The target is antibiotic biosynthesis monooxygenase from Croceimicrobium.

Target sequence: MITHWKGDPPTAPYYAVIFISQKSEQLDGYAEADAEMMSEAQKQEGYLGYSSSGEPKQGIFISYWKDQESIQKWRAHSGHIQAKQNGKQSWYNYYHSIIAKVERSVIHGEWLEGIQ

Starting nanobody, numbered sequentially along the chain like the target: QVQLVESGGGLVQAGGSLRLSCAASGSLRNVLMTGWYRQAPGKQRELVAAILHNGEIEYADSVKGRFTLSRDNAKNTVYLQMNSLKPEDTAVYYCNVITVDEYWGQGTQVTVSS

Predicted starting complex, target first:
Amino acid sequence: MITHWKGDPPTAPYYAVIFISQKSEQLDGYAEADAEMMSEAQKQEGYLGYSSSGEPKQGIFISYWKDQESIQKWRAHSGHIQAKQNGKQSWYNYYHSIIAKVERSVIHGEWLEGIQ
Amino acid sequence: QVQLVESGGGLVQAGGSLRLSCAASGSLRNVLMTGWYRQAPGKQRELVAAILHNGEIEYADSVKGRFTLSRDNAKNTVYLQMNSLKPEDTAVYYCNVITVDEYWGQGTQVTVSS
Repeated sequence: MITHWKGDPPTAPYYAVIFISQKSEQLDGYAEADAEMMSEAQKQEGYLGYSSSGEPKQGIFISYWKDQESIQKWRAHSGHIQAKQNGKQSWYNYYHSIIAKVERSVIHGEWLEGIQ
Repeated sequence: QVQLVESGGGLVQAGGSLRLSCAASGSLRNVLMTGWYRQAPGKQRELVAAILHNGEIEYADSVKGRFTLSRDNAKNTVYLQMNSLKPEDTAVYYCNVITVDEYWGQGTQVTVSS
């Protein structure tokens, strides 16, 4: 499990894009696609960070964004990348995508890397 | 800038073992993927094994059960233990690290003779 902020943790309000999934047995190309998508997301204006937690084949991924405009631009950009990857949509048996506005946020302590 | 230094390649007989190492010579932040690729003459470069940002490890089907990817965080080094090597494993092996940028090693030759 990991949490990473691009800079200082943001002050609410901001947005969270939540992706809850269970992977299939067809994972050819998944690692490369995942790394490319995450690397490209970090280059987008309005990207704030991410949190990820999961077990093999299932988990939760959350990306954090300044505003809805940033999310829409990211959706357009990521759709283009996915088309290049031949749309390997068979990676998931289940997914649930949620966009939520974060109205309040409280952080206590410092996230220490390497704790897993 | 960060430099990836590979070692451990060489000539080995079929059925033998090699351990590849990849050490980073600088500081890397927010590593999204660390892995090994290989490229045989006339073939496309293919992913062999990778450690993802959440610690999950993916192997190519052709190496599952024979190759093991591991990481020594204290030494900032990843290892590819290659057991039960076959002639078809002959290739140049490249270390790859993805952050916001992408880093590649220079490659190390692995040759498996019959």

Every structure and outcome here is a computed prediction, and none is a laboratory measurement.

## Design 1

Do tyrosine in place of the binder's His53 and proline in place of its Ile98 help or hurt?

Result: They hurt predicted binding badly. Originally, His53 in CDR2 rests against target Met38 and Tyr50, and Ile98 in CDR3 against target Ala35. The variant has no reliable pose. Tyrosine adds bulk and proline restricts the backbone, so either could be responsible.

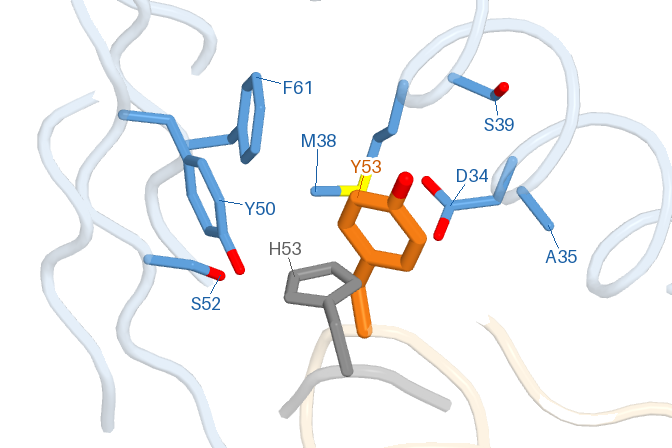
Tyrosine (orange) in place of His53 (gray), overlaid on the earlier pose near target Met38, Tyr50 and Phe61 (blue). The close-ups each come from a single predicted structure, whose polar contacts are dashed; the text follows the consensus of the predictions, so the two can differ.

## Design 2

Are isoleucine in place of the binder's Ala50 and glutamine in place of its Asn54 an upgrade or a downgrade?

Result: A large predicted downgrade. The original CDR2 residues only graze target Ala31 and Ser52, respectively. Both replacements are larger and may crowd the loop, but the model finds no convincing complex to check.

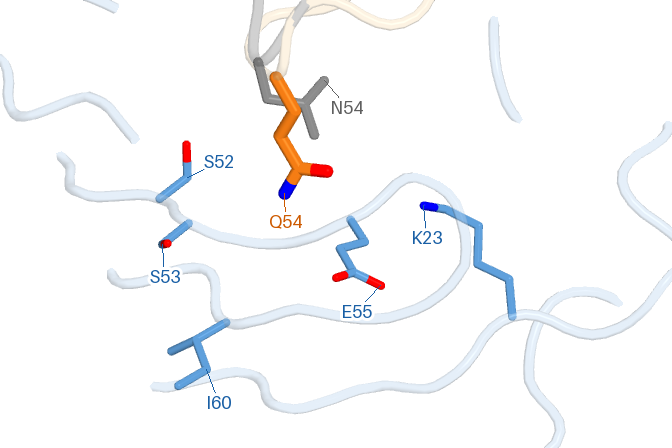
Glutamine in place of Asn54, near target Lys23 and Ser52.

## Design 3

Are tyrosine in place of the binder's Leu32 and aspartate in place of its Val100 affinity-enhancing, affinity-reducing or affinity-neutral?

Result: Affinity-reducing, by prediction. In CDR1, tyrosine keeps leucine's contacts with target Met38 and Ser39 and adds Ala35. In CDR3, aspartate gives up valine's packing on target Lys43 and backbone hydrogen bond to Ser39. It bonds to target Gln42 instead, while binder Asn30 loses that partner. The exchange may be a poor one, though neither substitution is isolated.

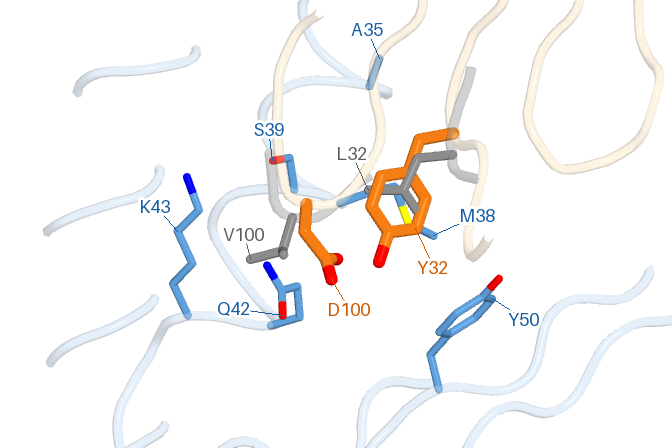
Tyrosine in place of Leu32 and aspartate in place of Val100, near target Met38, Ser39, Gln42 and Lys43.

## Design 4

With tyrosine in place of Leu52 and lysine in place of Glu58, does the nanobody bind more tightly than the baseline?

Result: No; predicted binding is far weaker. In the baseline, both CDR2 residues touch target Ala31, and Leu52 also meets target Tyr30. The variant cannot be placed with confidence. A bulky ring or a reversed charge could be unwelcome against this helix.

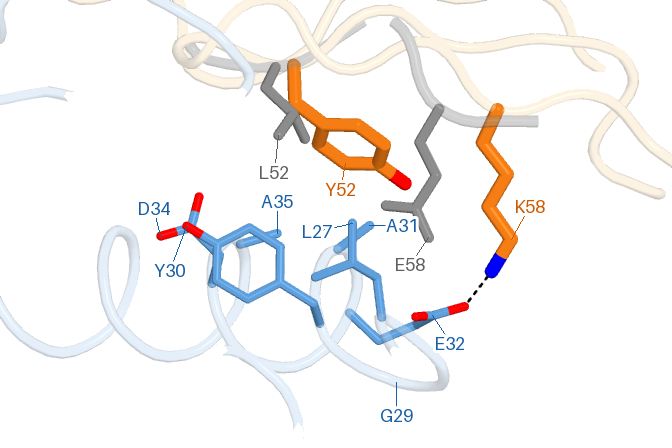
Tyrosine in place of Leu52 and lysine in place of Glu58, near target Tyr30 and Ala31.

## Design 5

Would glutamine in place of the binder's Glu58 disrupt binding?

Result: No, it enhances predicted binding and becomes the baseline. The side chain shifts from target Ala31 to Leu27, and binder Glu56 gains contact with target Pro56. Glutamine keeps glutamate's size without its charge, which probably suits these nonpolar partners and the acidic target Asp28 and Glu32 nearby.

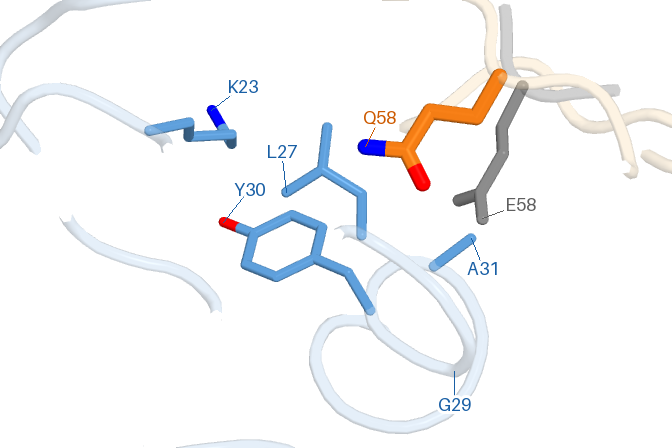
Glutamine in place of Glu58, near target Leu27, Tyr30 and Ala31.

## Design 6

Do aspartate in place of the binder's Asn30 and glutamate in place of its Leu32 help or hurt?

Result: They hurt severely in the model. In the baseline's CDR1, Asn30 touches target His4 and hydrogen-bonds to Gln42 and Tyr50, while Leu32 covers target Met38 and Ser39. No dependable pose remains. Aspartate lacks asparagine's hydrogen-bond donor, and glutamate brings charge to a greasy contact; either may be costly.

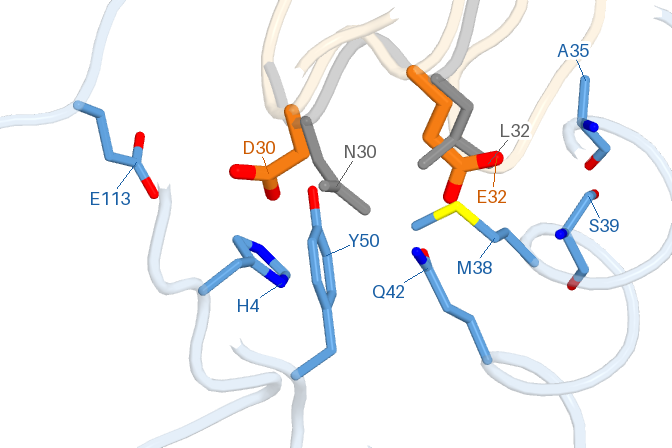
Aspartate in place of Asn30 and glutamate in place of Leu32, overlaid on the earlier pose near target His4, Met38 and Gln42.

## Design 7

Are arginine in place of the binder's Asn30 and glutamine in place of its Leu52 an upgrade or a downgrade?

Result: A steep predicted downgrade. Arginine may be too long for asparagine's hydrogen bonds, and glutamine is a polar stand-in for leucine against target Tyr30 and Ala31. With the pose uncertain, both explanations are tentative.

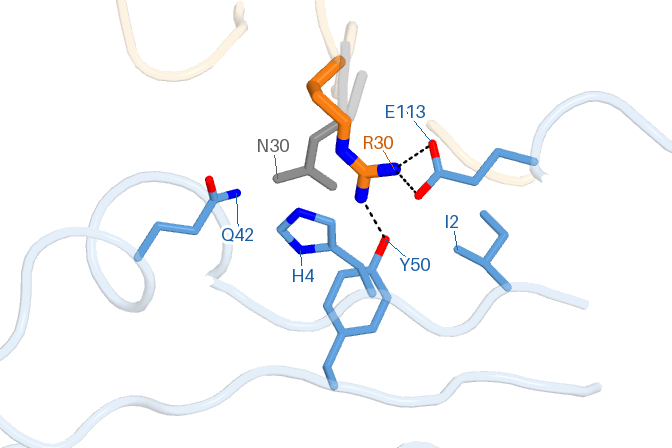
Arginine in place of Asn30, near target His4, Gln42 and Tyr50.

## Design 8

Is phenylalanine in place of the binder's Met33 affinity-enhancing, affinity-reducing or affinity-neutral?

Result: Affinity-neutral, as modelled, so the baseline stays. Both hydrophobic side chains reach from CDR1 to target Ala31 and Ala35. Elsewhere, changes may cancel: binder Leu32 gains target Tyr50, a hydrogen bond to target Gln42 passes from binder Asn30 to the backbone of binder Thr99, and binder Tyr37 loses target Glu32.

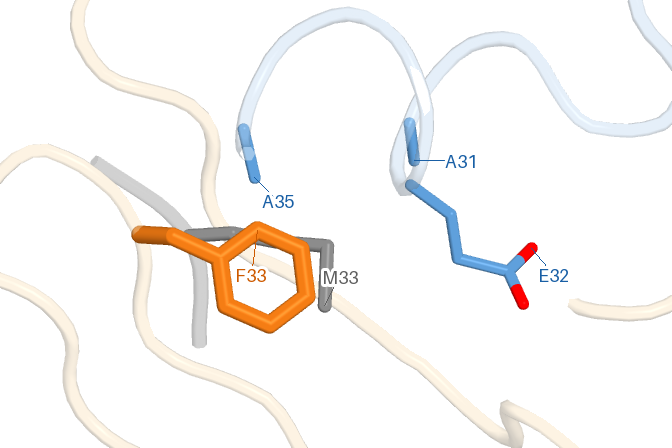
Phenylalanine in place of Met33, near target Ala31, Glu32 and Ala35.

## Design 9

With tyrosine in place of Asn54 and asparagine in place of Gln58, does the nanobody bind more tightly than the baseline?

Result: No; computed binding is much weaker. Binder Asn54 only brushes target Ser52 and Gly54, and binder Gln58 rests on target Leu27. The variant yields no trustworthy pose. The ring may not fit, or the shorter amide may fall short of its partner.

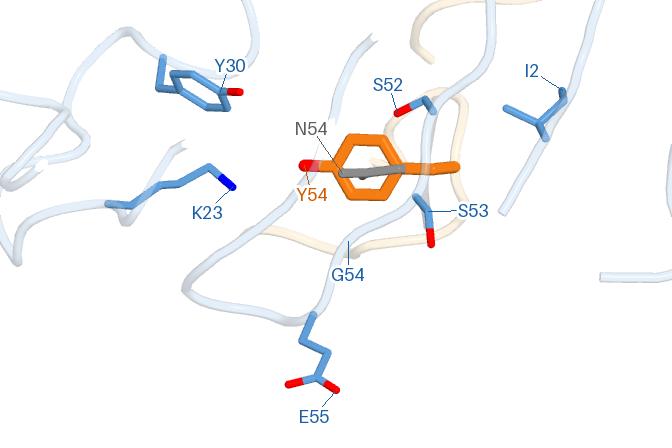
Tyrosine in place of Asn54, near target Ser52 and Gly54.

## Design 10

Would lysine in place of the binder's Ile98 and isoleucine in place of its Val100 disrupt binding?

Result: No, they enhance predicted binding, and both join the baseline. Lys98 only skims target Ala35, where isoleucine made firm contact, and Ile100 keeps valine's contact with target Lys43. Binder Asn30 trades its hydrogen bond to target Tyr50 for a backbone one to target Glu113. Extra nonpolar surface at 100 or positive charge near an acidic helix might help, but the contacts credit neither.

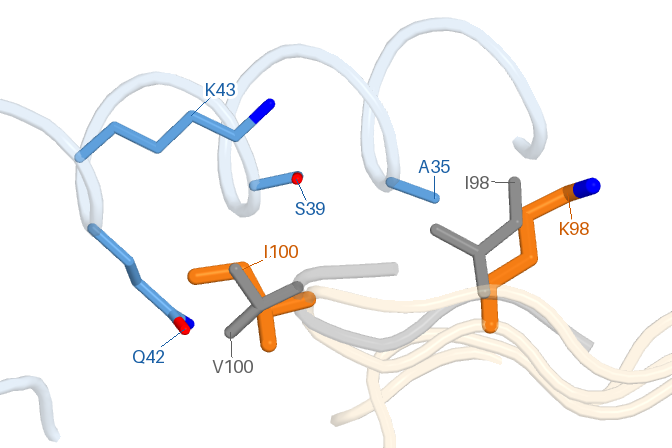
Lysine in place of Ile98 and isoleucine in place of Val100, near target Ala35 and Lys43.

## Design 11

Do threonine in place of the binder's Arg29 and phenylalanine in place of its Met33 help or hurt?

Result: Neither, by prediction, and they are not kept. Threonine, like arginine, hardly reaches target Glu113. Phenylalanine extends methionine's contact from target Ala31 to Glu32 and Ala35, while binder Asn30 loses its bond to target Glu113.

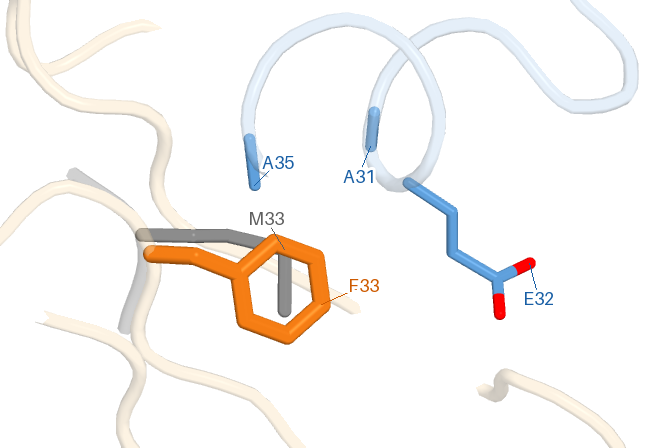
Phenylalanine in place of Met33, beside target Ala31, Glu32 and Ala35.

## Design 12

Is arginine in place of the binder's Gln58 an upgrade or a downgrade?

Result: A predicted downgrade. Glutamine, which in this baseline rests on target Tyr30, gives way to arginine touching target Leu27 and Ala31. Binder Asn30 also loses its bond to target Glu113. Since glutamine outperforms both glutamate and arginine, this spot seems to prefer no charge.

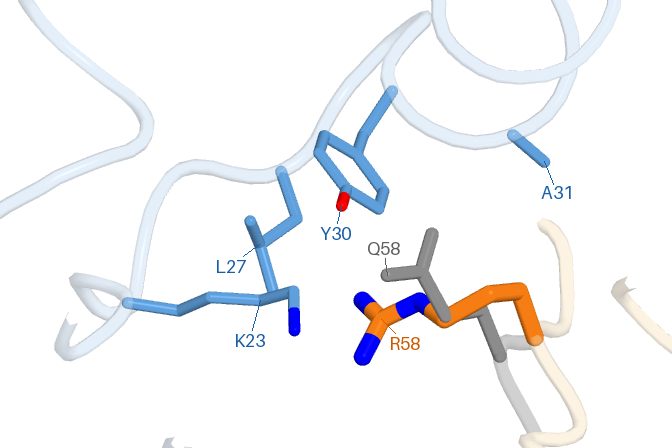
Arginine in place of Gln58, near target Leu27, Tyr30 and Ala31.

## Design 13

Is lysine in place of the binder's Arg29 affinity-enhancing, affinity-reducing or affinity-neutral?

Result: Affinity-neutral in the model, and not carried forward. Arginine's faint contact with target Glu113 disappears. So do hydrogen bonds from binder Asn30 to target Glu113 and from framework Arg71 to target Gln116, suggesting that these links to the target's tail matter little.

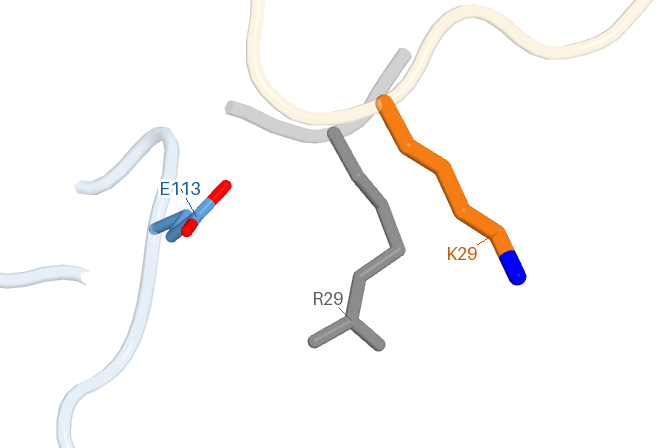
Lysine in place of Arg29, shown with target Glu113.

## Design 14

With arginine in place of Gly26 and phenylalanine in place of Met33, does the nanobody bind more tightly than the baseline?

Result: No, predicted binding is essentially unchanged, and the baseline stands. Binder position 26 makes no lasting target contact either way. Phenylalanine again spans target Ala31, Glu32 and Ala35, binder Ile100 gains target Gln42, and binder Arg71 loses target Gln116. The broader packing brings no evident benefit.

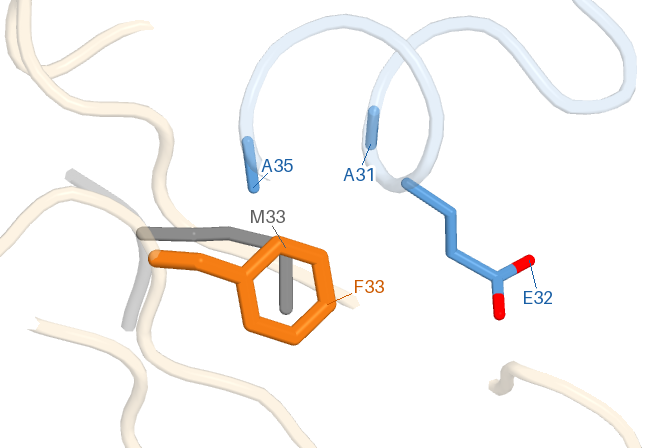
Phenylalanine in place of Met33, with target Ala31, Glu32 and Ala35.

## Design 15

Would tyrosine in place of the binder's His53, on its own, disrupt binding?

Result: Yes, predicted binding is weakened. Histidine nestles against target Met38, Tyr50 and Phe61 and hydrogen-bonds to target Asp34 and Ser52, with a backbone bond to Gln116. Tyrosine keeps the packing and the Asp34 bond but loses the other two, even as binder Asn54 picks up target Ser52. Histidine's smaller ring, with two nitrogens, probably fits this partly polar pocket better.

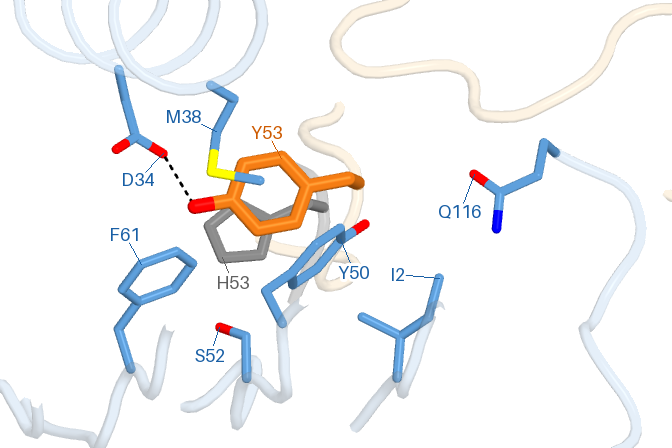
Tyrosine in place of His53, among target Asp34, Met38, Tyr50, Ser52 and Phe61.

## Design 16

Does isoleucine in place of the binder's Thr99 help or hurt?

Result: It hurts predicted binding greatly. Both residues only brush target Ser39. Binder Arg71 loses target Gln116, but binder Asn30, Lys98 and Ile100 each gain a contact, so the contacts do not explain the drop. Threonine's hydroxyl may help shape CDR3.

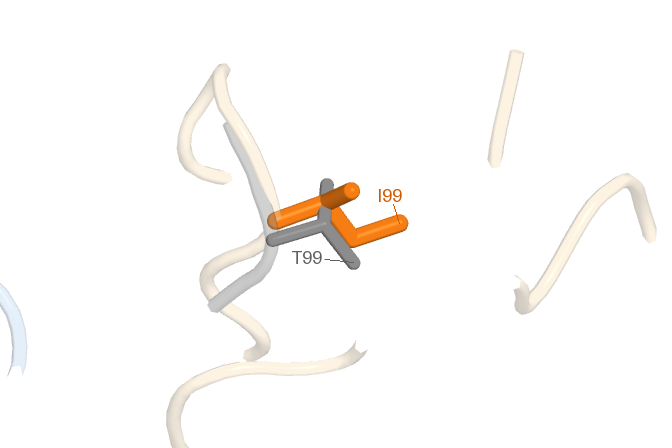
Isoleucine in place of Thr99, with no target residue close enough to draw.

## Design 17

Is lysine in place of the binder's Ile100 an upgrade or a downgrade?

Result: A predicted downgrade. Isoleucine lies against target Lys43, whereas lysine loses that contact and only grazes target Ser39. The binder's bonds to target Glu113 and Gln116 from Asn30 and Arg71 also go. A nonpolar side chain can cover the hydrocarbon stem of Lys43, while a second lysine is probably repelled.

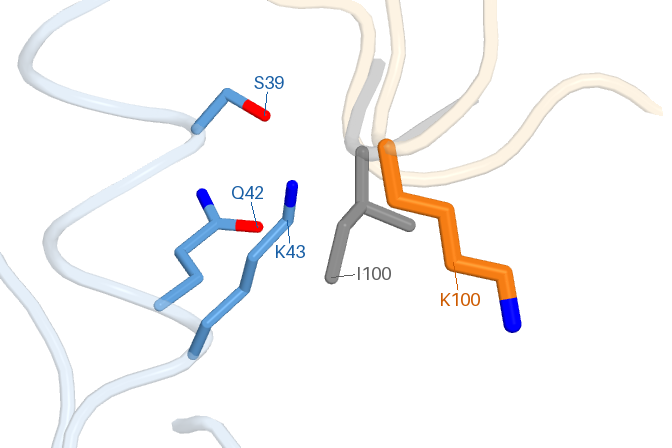
Lysine in place of Ile100, near target Ser39, Gln42 and Lys43.

## What the predictions favor

The best is Design 10, carrying Gln58, Lys98 and Ile100. Its predicted binding is far better than the starting nanobody's, with moderate confidence in the interface.

Final sequence: QVQLVESGGGLVQAGGSLRLSCAASGSLRNVLMTGWYRQAPGKQRELVAAILHNGEIQYADSVKGRFTLSRDNAKNTVYLQMNSLKPEDTAVYYCNVKTIDEYWGQGTQVTVSS

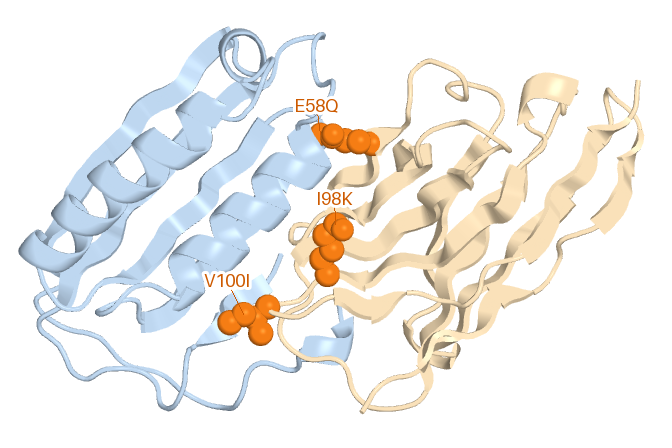
The final complex, with the target pale blue, the binder pale orange and the substituted side chains as orange spheres.

The predictions favor nonpolar cover along the target helix from Tyr30 to Lys43, supplied by binder Leu52, Leu32, Ile100 and either methionine or phenylalanine at 33. Polar residues complete the interface: binder His53 bonds to target Asp34 and Ser52, binder Asn30 to target Gln42, and uncharged binder Gln58 sits by target Tyr30. Binder Tyr37 and Leu47 meet target Glu32, and binder Glu56 forms a salt bridge with target Lys23, though none of these three is varied.

Binder positions 26 and 29 appear tolerant, and Lys98 is favored only as tested, alongside Ile100. The predictions argue against charge at binder positions 58 and 100, tyrosine at 53 and isoleucine at 99. Proline at 98 and the replacements at 30, 32, 50, 52 and 54 also fare poorly, but only in pairs, so their individual costs are unknown.